Interviewer: What surface does the binder cover?

Designer: A patch of helices, loops and short strands on a Kineosporia protein of the 4'-phosphopantetheinyl transferase superfamily, with hydrophobic side chains bordered by charged ones. All structures here are computed, and each verdict rests on a predicted interface rather than a measured affinity.

Interviewer: The target sequence is: MPEARTTPEPTLTSIPPAGAHPAPAGSAVEIWWARVDVGNLSDDTRTRLASDLDESRTAKIERYRRAEDRDRGLAAHSLLRRVLTSVTGTPPAELDLGSFCITCNEHGHGKPYLSSGDGARPVELNLSHSGEIVIVALAAPGVQIGVDVEQSRTVDWDAMRSSIFADQEWAATERRTDREHRRLFTWARKESSVKASGHGLSLPLRGVVTVEETEGTWSASMPQGVGRVAGADLDLGPDVAAAVAVLRESGWPEPPALHQVEIG

The starting nanobody, numbered sequentially, is: QVQLQESGGGLVQAGGSLRLSCAASAADFRRYFMGWYRQAPGKERAAAAAAAPDGSTSAADSVKGRFTISRDNAKNTVYLQMNSLKPEDTAVYYCAAFRFGSDGDDYWGQGTQVTVSS

A model of the two together, with the target as the first chain:
């Protein structure tokens, strides 16, 4: 008989107080994530989450038309800022968050980063959200990390297949009964990889071909001379495809530490 | 927030051509997969063509060789050149923008009617 998959009740983690949580060291990766009832948060919860954000971010989120988008934005950015506060001691709304696009060589869009008052980067971060899921990845300074999450949905791959998948990757999924889920995982692996390098979707995803290493771990060679990634799938439940990648030439980092938190 | 506006639909005879345009109001347009989808009477909406952020394009088998998608990131615009049109291409054509992961839900235009007379 195949072993029955059992998922115990999730054990929720509290985010440590300001300054009480050391940044990850060496090759360690931390994943902080939540499942959020987007569209249905109470006004008290929305106010509390908004208090973590700066005015610019709050104004941007307020302009979203759908309640789900507003709730997801509040939850994702509050989670990010609370986790960063636990490391830095800086109040959430005062964190100096920027973004940089390596393709454009410009600040103001692209991969987010955190600065300290002396210009140093006290921790590396990446953020993703999809459906009800928000996720933050942390790593030590200088560790180029990317994370991606995709809540399960039907995707019409027909018109996009050749832009995303190598022929061998596609063929490997065709015979599987879980092929829709595996295709979303393949996408999450590729997107986390290009986020790790900072290029994002400007890199040709078809050229990011993932190779299984052990169960749930993988690697890829990046196109255009970017280098290699080491990656891991994240088990966040049966309705979620999620992956984390670190830009590195060899070796798999220690397994990611997963922390599920409650937003709400 | 992305808003999409299609134009260029209409009535055309079989064998003819049309060019659809989709103007996008997005600050980060270049980060989206852009696509054209169509819904024929009595059928489910199906993908016709897609243009990836890296500039690569693809098309569904039913329209390969006849439909060509292109995008102009400077103008935040995607186009669908439709040649050798057949009556079975009659459908409402939708522009869509999507990305997986952070910042993204799928966005859809209102659609533009293409009618191909025999």
């Amino acid at each position: 008989m195949p072993e029955a998959r059992t998922t115990p009740e999730p054990t929720l983690t509290s985010i440590p107080p300001a300054g009480a949580h050391p940044a990850p060291a060496g090759s360690a990766v931390e994943i902080w994530w939540a499942r959020v009832d987007v569209g249905n948060l109470s006004d008290d919860t929305r106010t509390r989450l908004a208090s973590d954000l700066d005015e610019s971010r709050t104004a941007k989120i307020e302009r979203y038309r759908r309640a789900e988008d507003r709730d997801r934005g509040l939850a994702a950015h509050s989670l990010l800022r609370r986790v960063l506060t636990s490391v830095t001691g800086t109040p959430p709304a005062e964190l100096d968050l920027g973004s940089f696009c390596i393709t454009c060589n410009e600040h103001g869009h692209g991969k987010p980063y955190l600065s300290s008052g002396d210009g140093a980067r006290p921790v590396e971060l990446n953020l993703s959200h999809s459906g009800e899921i928000v996720i933050v990845a942390l790593a030590a300074p200088g560790v180029q990390i990317g994370v991606d999450v995709e809540q399960s949905r039907t995707v019409d791959w027909d018109a996009m297949r050749s832009s995303i998948f190598a022929d061998q990757e596609w063929a490997a999924t065709e015979r599987r009964t879980d092929r829709e889920h595996r295709r979303l995982f393949t996408w999450a692996r590729k997107e986390s990889s290009v986020k790790a390098s900072g290029h994002g979707l400007s890199l040709p995803l078809r050229g990011v071909v993932t190779v299984e290493e052990t169960e749930g771990t993988w690697s890829a060679s990046m196109p255009q001379g970017v280098g290699r990634v080491a990656g891991a799938d994240l088990d966040l439940g049966p309705d979620v495809a999620a992956a984390v990648a670190v830009l590195r030439e060899s070796g798999w980092p220690e397994p990611p530490a997963l922390h599920q938190v409650e937003i709400g | 927030q992305v808003q999409l506006q299609e134009s260029g639909g209409g009535l055309v005879q079989a064998g003819g051509s049309l060019r659809l345009s989709c103007a996008a109001s997005a600050a980060d347009f270049r980060r989206y997969f852009m696509g054209w989808y169509r819904q024929a009477p009595g059928k489910e909406r199906a993908a016709a063509a897609a243009a990836a952020p890296d500039g690569s394009t693809s098309a569904a088998d039913s329209v390969k060789g006849r439909f060509t998608i292109s995008r102009d990131n400077a103008k935040n615009t995607v186009y669908l050149q439709m040649n050798s049109l057949k009556p079975e291409d009659t459908a409402v054509y939708y522009c869509a923008a999507f990305r997986f992961g952070s910042d993204g839900d799928d966005y859809w235009g209102q659609g533009t009617q293409v009618t191909v007379s025999s």

Each round edits the parent, the best design so far. We begin with G101I and D103E in CDR3. Gly101's backbone hydrogen-bonds to target Glu150, and Asp103 grazes target His129. Is the pair expected to increase affinity?

Designer: No, a decrease is expected, so the parent stays. The variant has no reliable placement. Branched isoleucine may disallow a backbone shape that glycine permits, but the edits can't be separated.

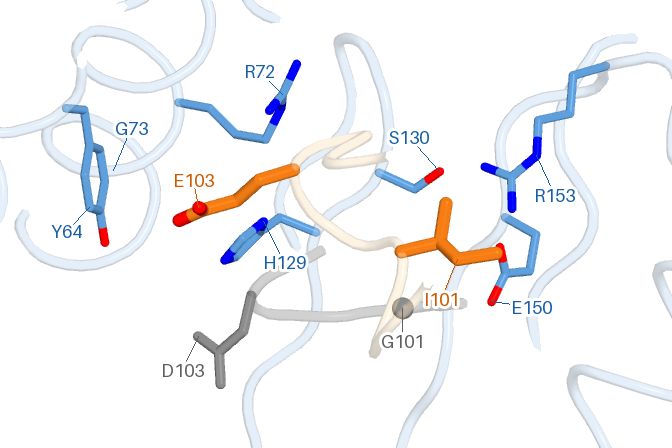
G101I and D103E near target His129, Glu150 and Arg153, with old side chains gray, new ones orange and target residues blue. The close-ups each come from a single predicted structure, whose polar contacts are dashed; the description keeps to bonds found in a majority of the models.

Interviewer: D106W changes a CDR3 aspartate that only brushes target Arg153. Assess whether it damages binding.

Designer: It doesn't; predicted binding improves greatly, making this the parent. Trp106 hydrogen-bonds to the target's Thr154 backbone and rests against Asp156 and Met160. The indole probably helps by offering both a donor and a broad nonpolar face. The pose also shifts: binder Arg31 gains a salt bridge to target Glu191, and framework Tyr37 replaces Ala47 in bonding to target Asp156, while binder Asp105 loses its bridge to target Arg72.

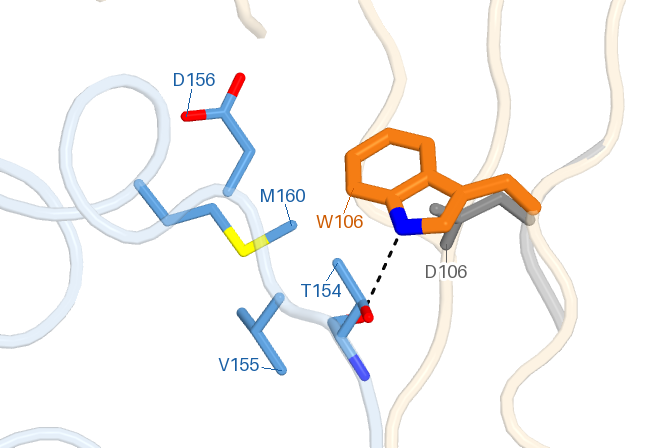
D106W with target Thr154, Val155, Asp156 and Met160.

Interviewer: In CDR2, Ser56 hydrogen-bonds to target Ser163. How does S56R stack up against the parent?

Designer: Far behind in predicted binding, so it is dropped. No dependable pose emerges. A short hydroxyl suits this partner, whereas long, charged arginine may not fit.

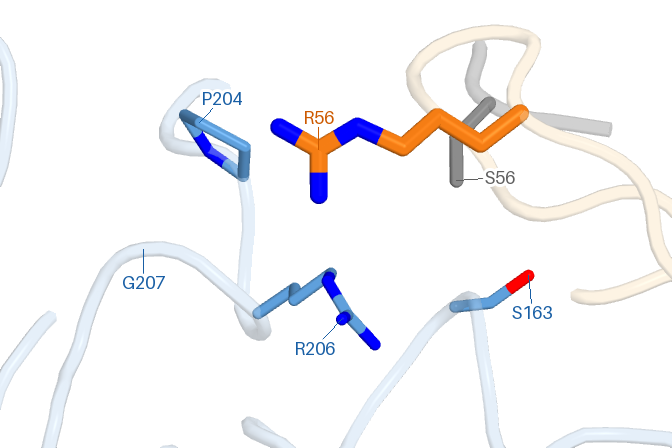
S56R near target Ser163, Pro204 and Arg206.

Interviewer: Next come R31P and Y107G. Arg31, in CDR1, pairs with target Glu191 and touches Leu201; Tyr107, in CDR3, skims target Arg66. Can you tell me how binding shifts, if at all?

Designer: It is predicted to shift sharply downward, and the parent stands. The docking becomes uncertain. Proline removes a charge and constrains the backbone, while glycine may loosen CDR3; either could be responsible.

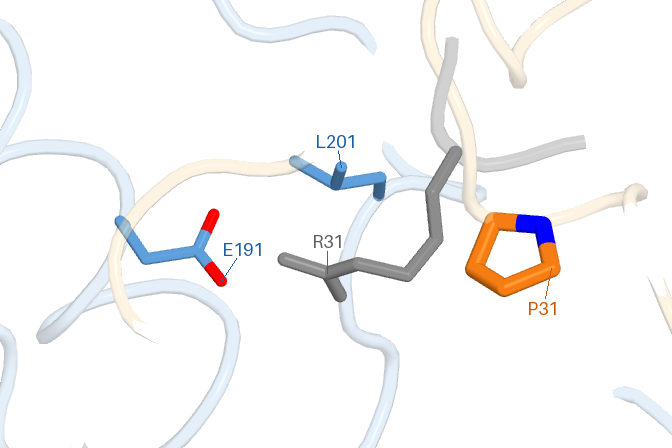
R31P beside target Glu191 and Leu201.

Interviewer: Asp54, in CDR2, lies against target Pro204. Phe100, in CDR3, sits among the target's Glu150, Val155, Trp157, Met160, Ile164, Leu184 and Trp187. Does combining D54I and F100Y favour binding or disfavour it?

Designer: The prediction strongly disfavours it, so neither is kept. The variant finds no convincing pose. A hydroxyl may be unwelcome in that mostly hydrophobic pocket, but this round can't apportion blame.

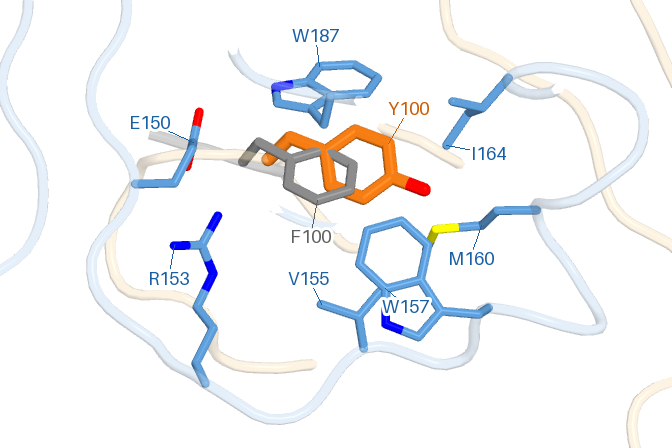
F100Y among target Glu150, Val155, Trp157, Met160, Ile164 and Trp187.

Interviewer: R99Q changes a CDR3 residue whose backbone hydrogen-bonds to target Arg153. Pick the word for its binding: stronger or weaker?

Designer: Weaker, as modelled, so Arg99 stays. Gln99 makes no lasting target contact. The binder also loses the salt bridges from Arg31 to target Glu191 and from Asp103 to target Arg66, and Phe98 leaves target Val155. Glutamine has the same backbone atoms, so I infer that arginine's side chain helps position the loop.

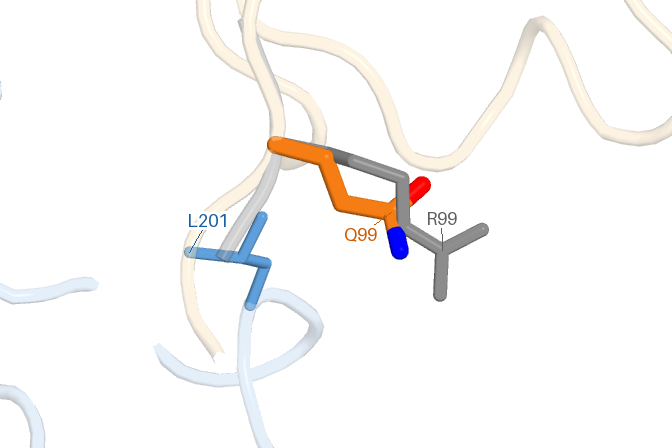
R99Q with target Leu201.

Interviewer: Now R31M with F98L. Arg31 meets target Glu191 and Leu201, while Phe98, in CDR3, lies against target Arg153, Val155 and Met160. Is an increase in affinity expected?

Designer: No, a large decrease is expected, and both are discarded. Met31 keeps Leu201 but cannot form a salt bridge, and Leu98 contacts target Trp187 instead. The pose moves, separating binder Phe33 from Trp187 and breaking binder Tyr37's bond to target Asp156. The lost charge, the lost ring or both may be the cause.

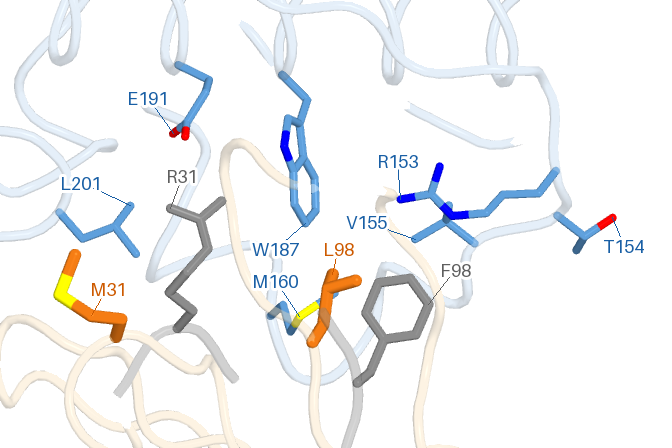
R31M and F98L with target Arg153, Val155, Met160, Trp187, Glu191 and Leu201.

Interviewer: F100N changes the binder's ring in the pocket lined by target Val155, Trp157 and Trp187. Assess whether that damages binding.

Designer: It does; predicted binding suffers badly, and we keep the parent. No trustworthy pose remains. Small, polar asparagine probably leaves the pocket underfilled and its amide poorly satisfied.

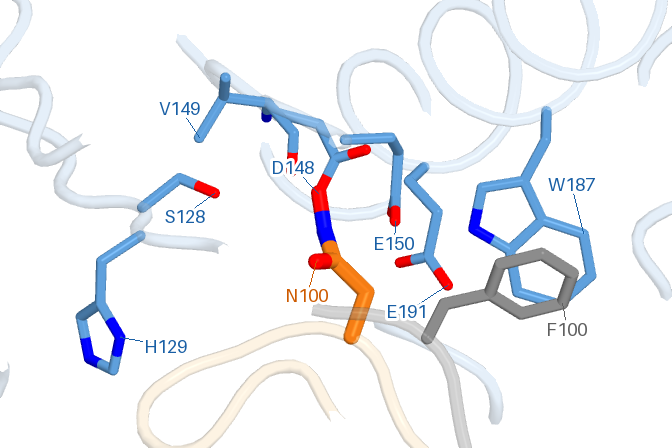
F100N near target His129, Glu150, Trp187 and Glu191.

Interviewer: Take F98L with G104T, both in CDR3. Phe98 covers target Arg153, Val155 and Met160, and Gly104 just reaches Arg153. How does this variant compare with the parent?

Designer: It is predicted to fall far behind and is set aside. Its placement is unresolved. Both variants containing Leu98 fare badly, suggesting the flat ring matters, but each carries another edit; here threonine could distort the loop.

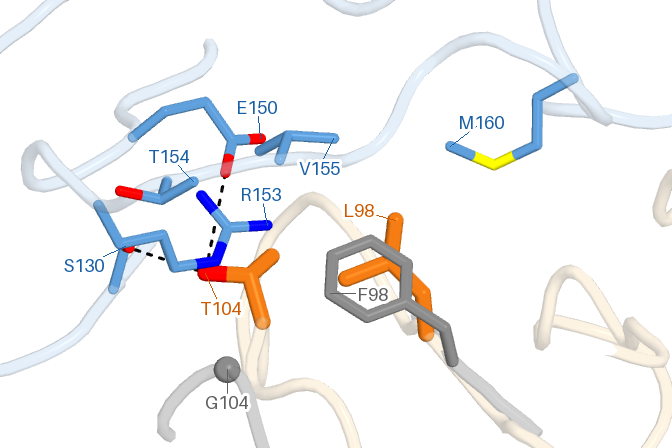
F98L and G104T near target Arg153, Thr154, Val155 and Met160.

Interviewer: Ala52, in CDR2, has only glancing contact with target Ser163. How does binding shift with A52G, if at all?

Designer: Upward in the prediction, and this becomes the parent. Gly52 still only grazes Ser163, but binder Phe33 now settles against that serine. Removing the methyl may give the ring room or let CDR2 relax.

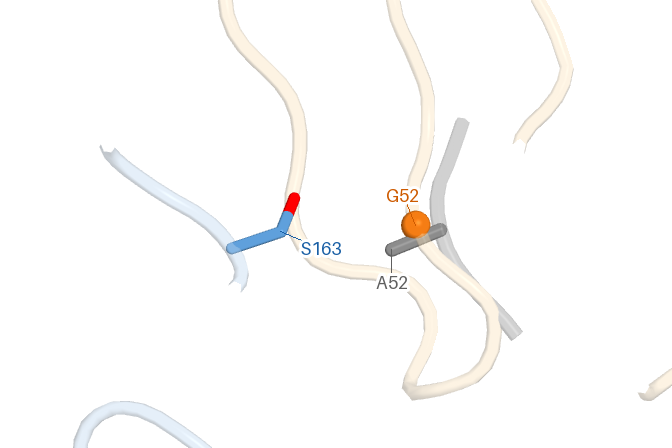
A52G beside target Ser163.

Interviewer: What about F100Y alone, where binder Phe100 nestles among target Val155, Trp157, Leu184 and Trp187? Does it favour binding or disfavour it?

Designer: It strongly disfavours predicted binding, so Phe100 stays. Again there is no reliable pose, and here the hydroxyl is the only change. Together with the asparagine result, that suggests the pocket rejects polar groups and may have little spare room.

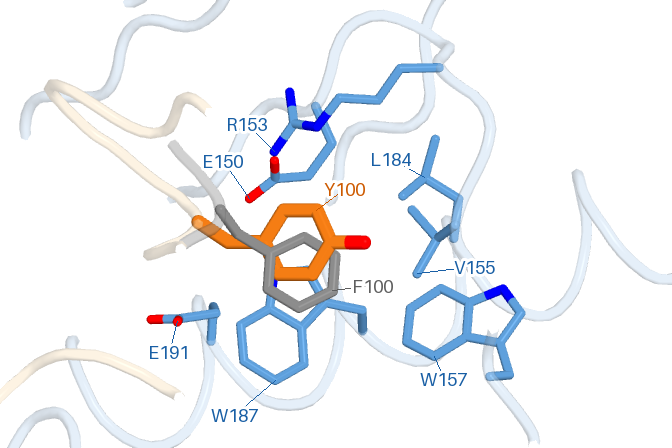
F100Y among target Glu150, Val155, Trp157, Leu184 and Trp187.

Interviewer: Consider A50S with D105R. Ala50, in CDR2, touches target Ala159, and Asp105, in CDR3, forms a salt bridge with target Arg66. Stronger binding or weaker?

Designer: Stronger, by prediction, and both edits carry forward. Ser50 hydrogen-bonds to Ala159's backbone. Arg105 lies against Arg66 despite their like charges and forms salt bridges with target Glu68 and Asp69. Binder Ser102 also gains a backbone hydrogen bond with target Gly131. The acidic partners plausibly outweigh the repulsion, though neither edit can take sole credit.

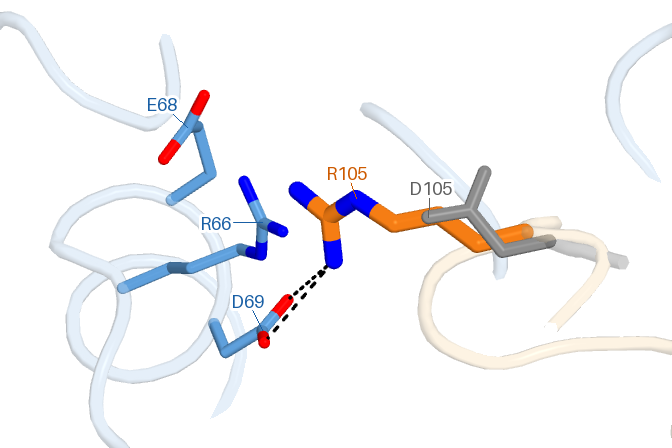
D105R with target Arg66, Glu68 and Asp69.

Interviewer: D54L changes the CDR2 aspartate resting on target Pro204. Is it expected to increase affinity?

Designer: No, a large decrease is expected, and the parent is retained. Yet Leu54 reaches the target's Leu201, Ser202, Leu203 and Pro204, so the contacts don't explain the loss. Aspartate may support the CDR2 turn in a way that leucine and isoleucine cannot.

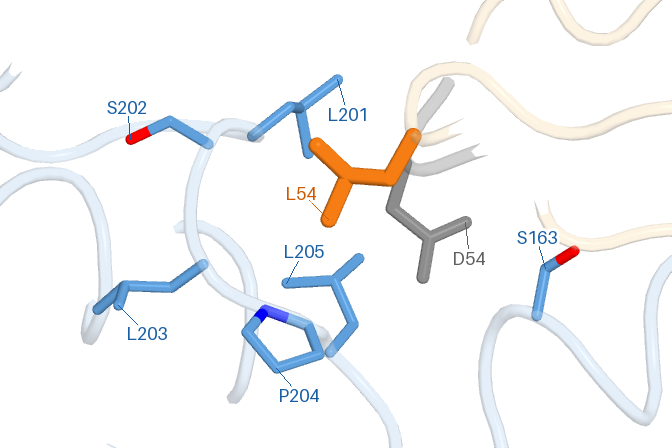
D54L beside target Leu201, Ser202, Leu203 and Pro204.

Interviewer: Binder Ser50 hydrogen-bonds to the backbone of target Ala159. Assess whether S50Y damages binding.

Designer: It doesn't; predicted binding is about level, so the parent stays. Tyr50 trades the hydrogen bond for packing against target Ala159 and Met160. Binder Trp106 gains target Val155, while Phe100 loses Met160. Those changes may roughly cancel.

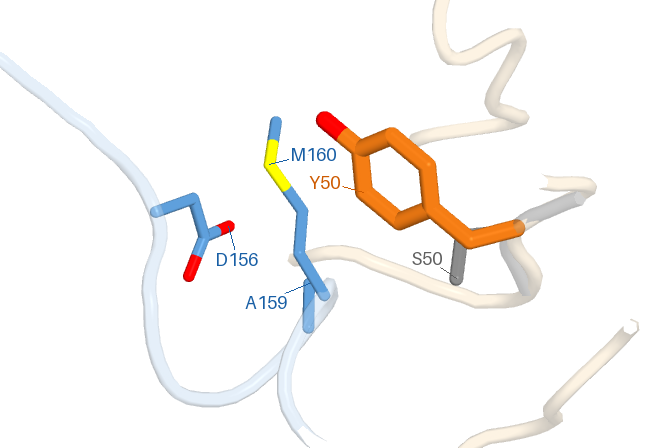
S50Y with target Asp156, Ala159 and Met160.

Interviewer: Which design comes out best overall?

Designer: The one carrying A50S, A52G, D105R and D106W. Its modelled interface is confident, and its predicted binding is far better than the starting design's.

Its sequence is: QVQLQESGGGLVQAGGSLRLSCAASAADFRRYFMGWYRQAPGKERAAAASAGPDGSTSAADSVKGRFTISRDNAKNTVYLQMNSLKPEDTAVYYCAAFRFGSDGRWYWGQGTQVTVSS

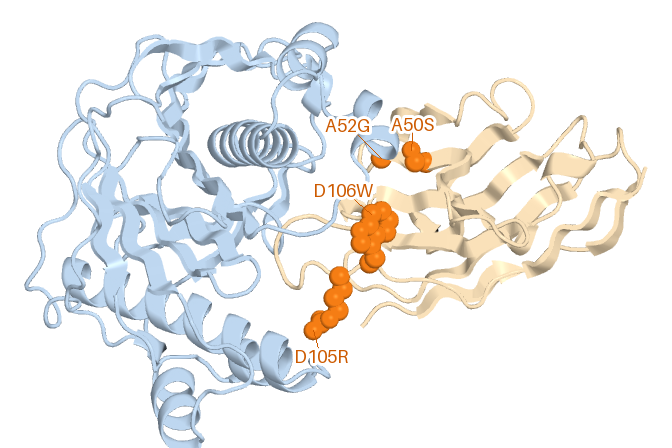
The final complex, with the target pale blue, the binder pale orange and side chains that differ from the start as orange spheres.

Interviewer: So what does this target want from a binder?

Designer: The predictions favour aromatic side chains around target Met160: binder Phe33, Phe98, Phe100 and Trp106. Phe100 fills the hydrophobic pocket, and Trp106 adds a backbone hydrogen bond to its packing. Binder residues 99, 101 and 102 bond through their backbones to the target's Arg153, Glu150, His129 and Gly131, and arginine is preferred to glutamine at 99.

Around that core, they favour binder Gly52, Asp54 and Ser56, with either serine or tyrosine at 50. Arg105 appears to suit target Glu68 and Asp69, although it arrives with another edit.

They argue against polar groups at binder position 100, arginine at 56 and leucine at 54, despite leucine's added contacts. Replacing binder Arg31, Phe98 or Gly101 also looks risky, though that evidence comes only from paired edits.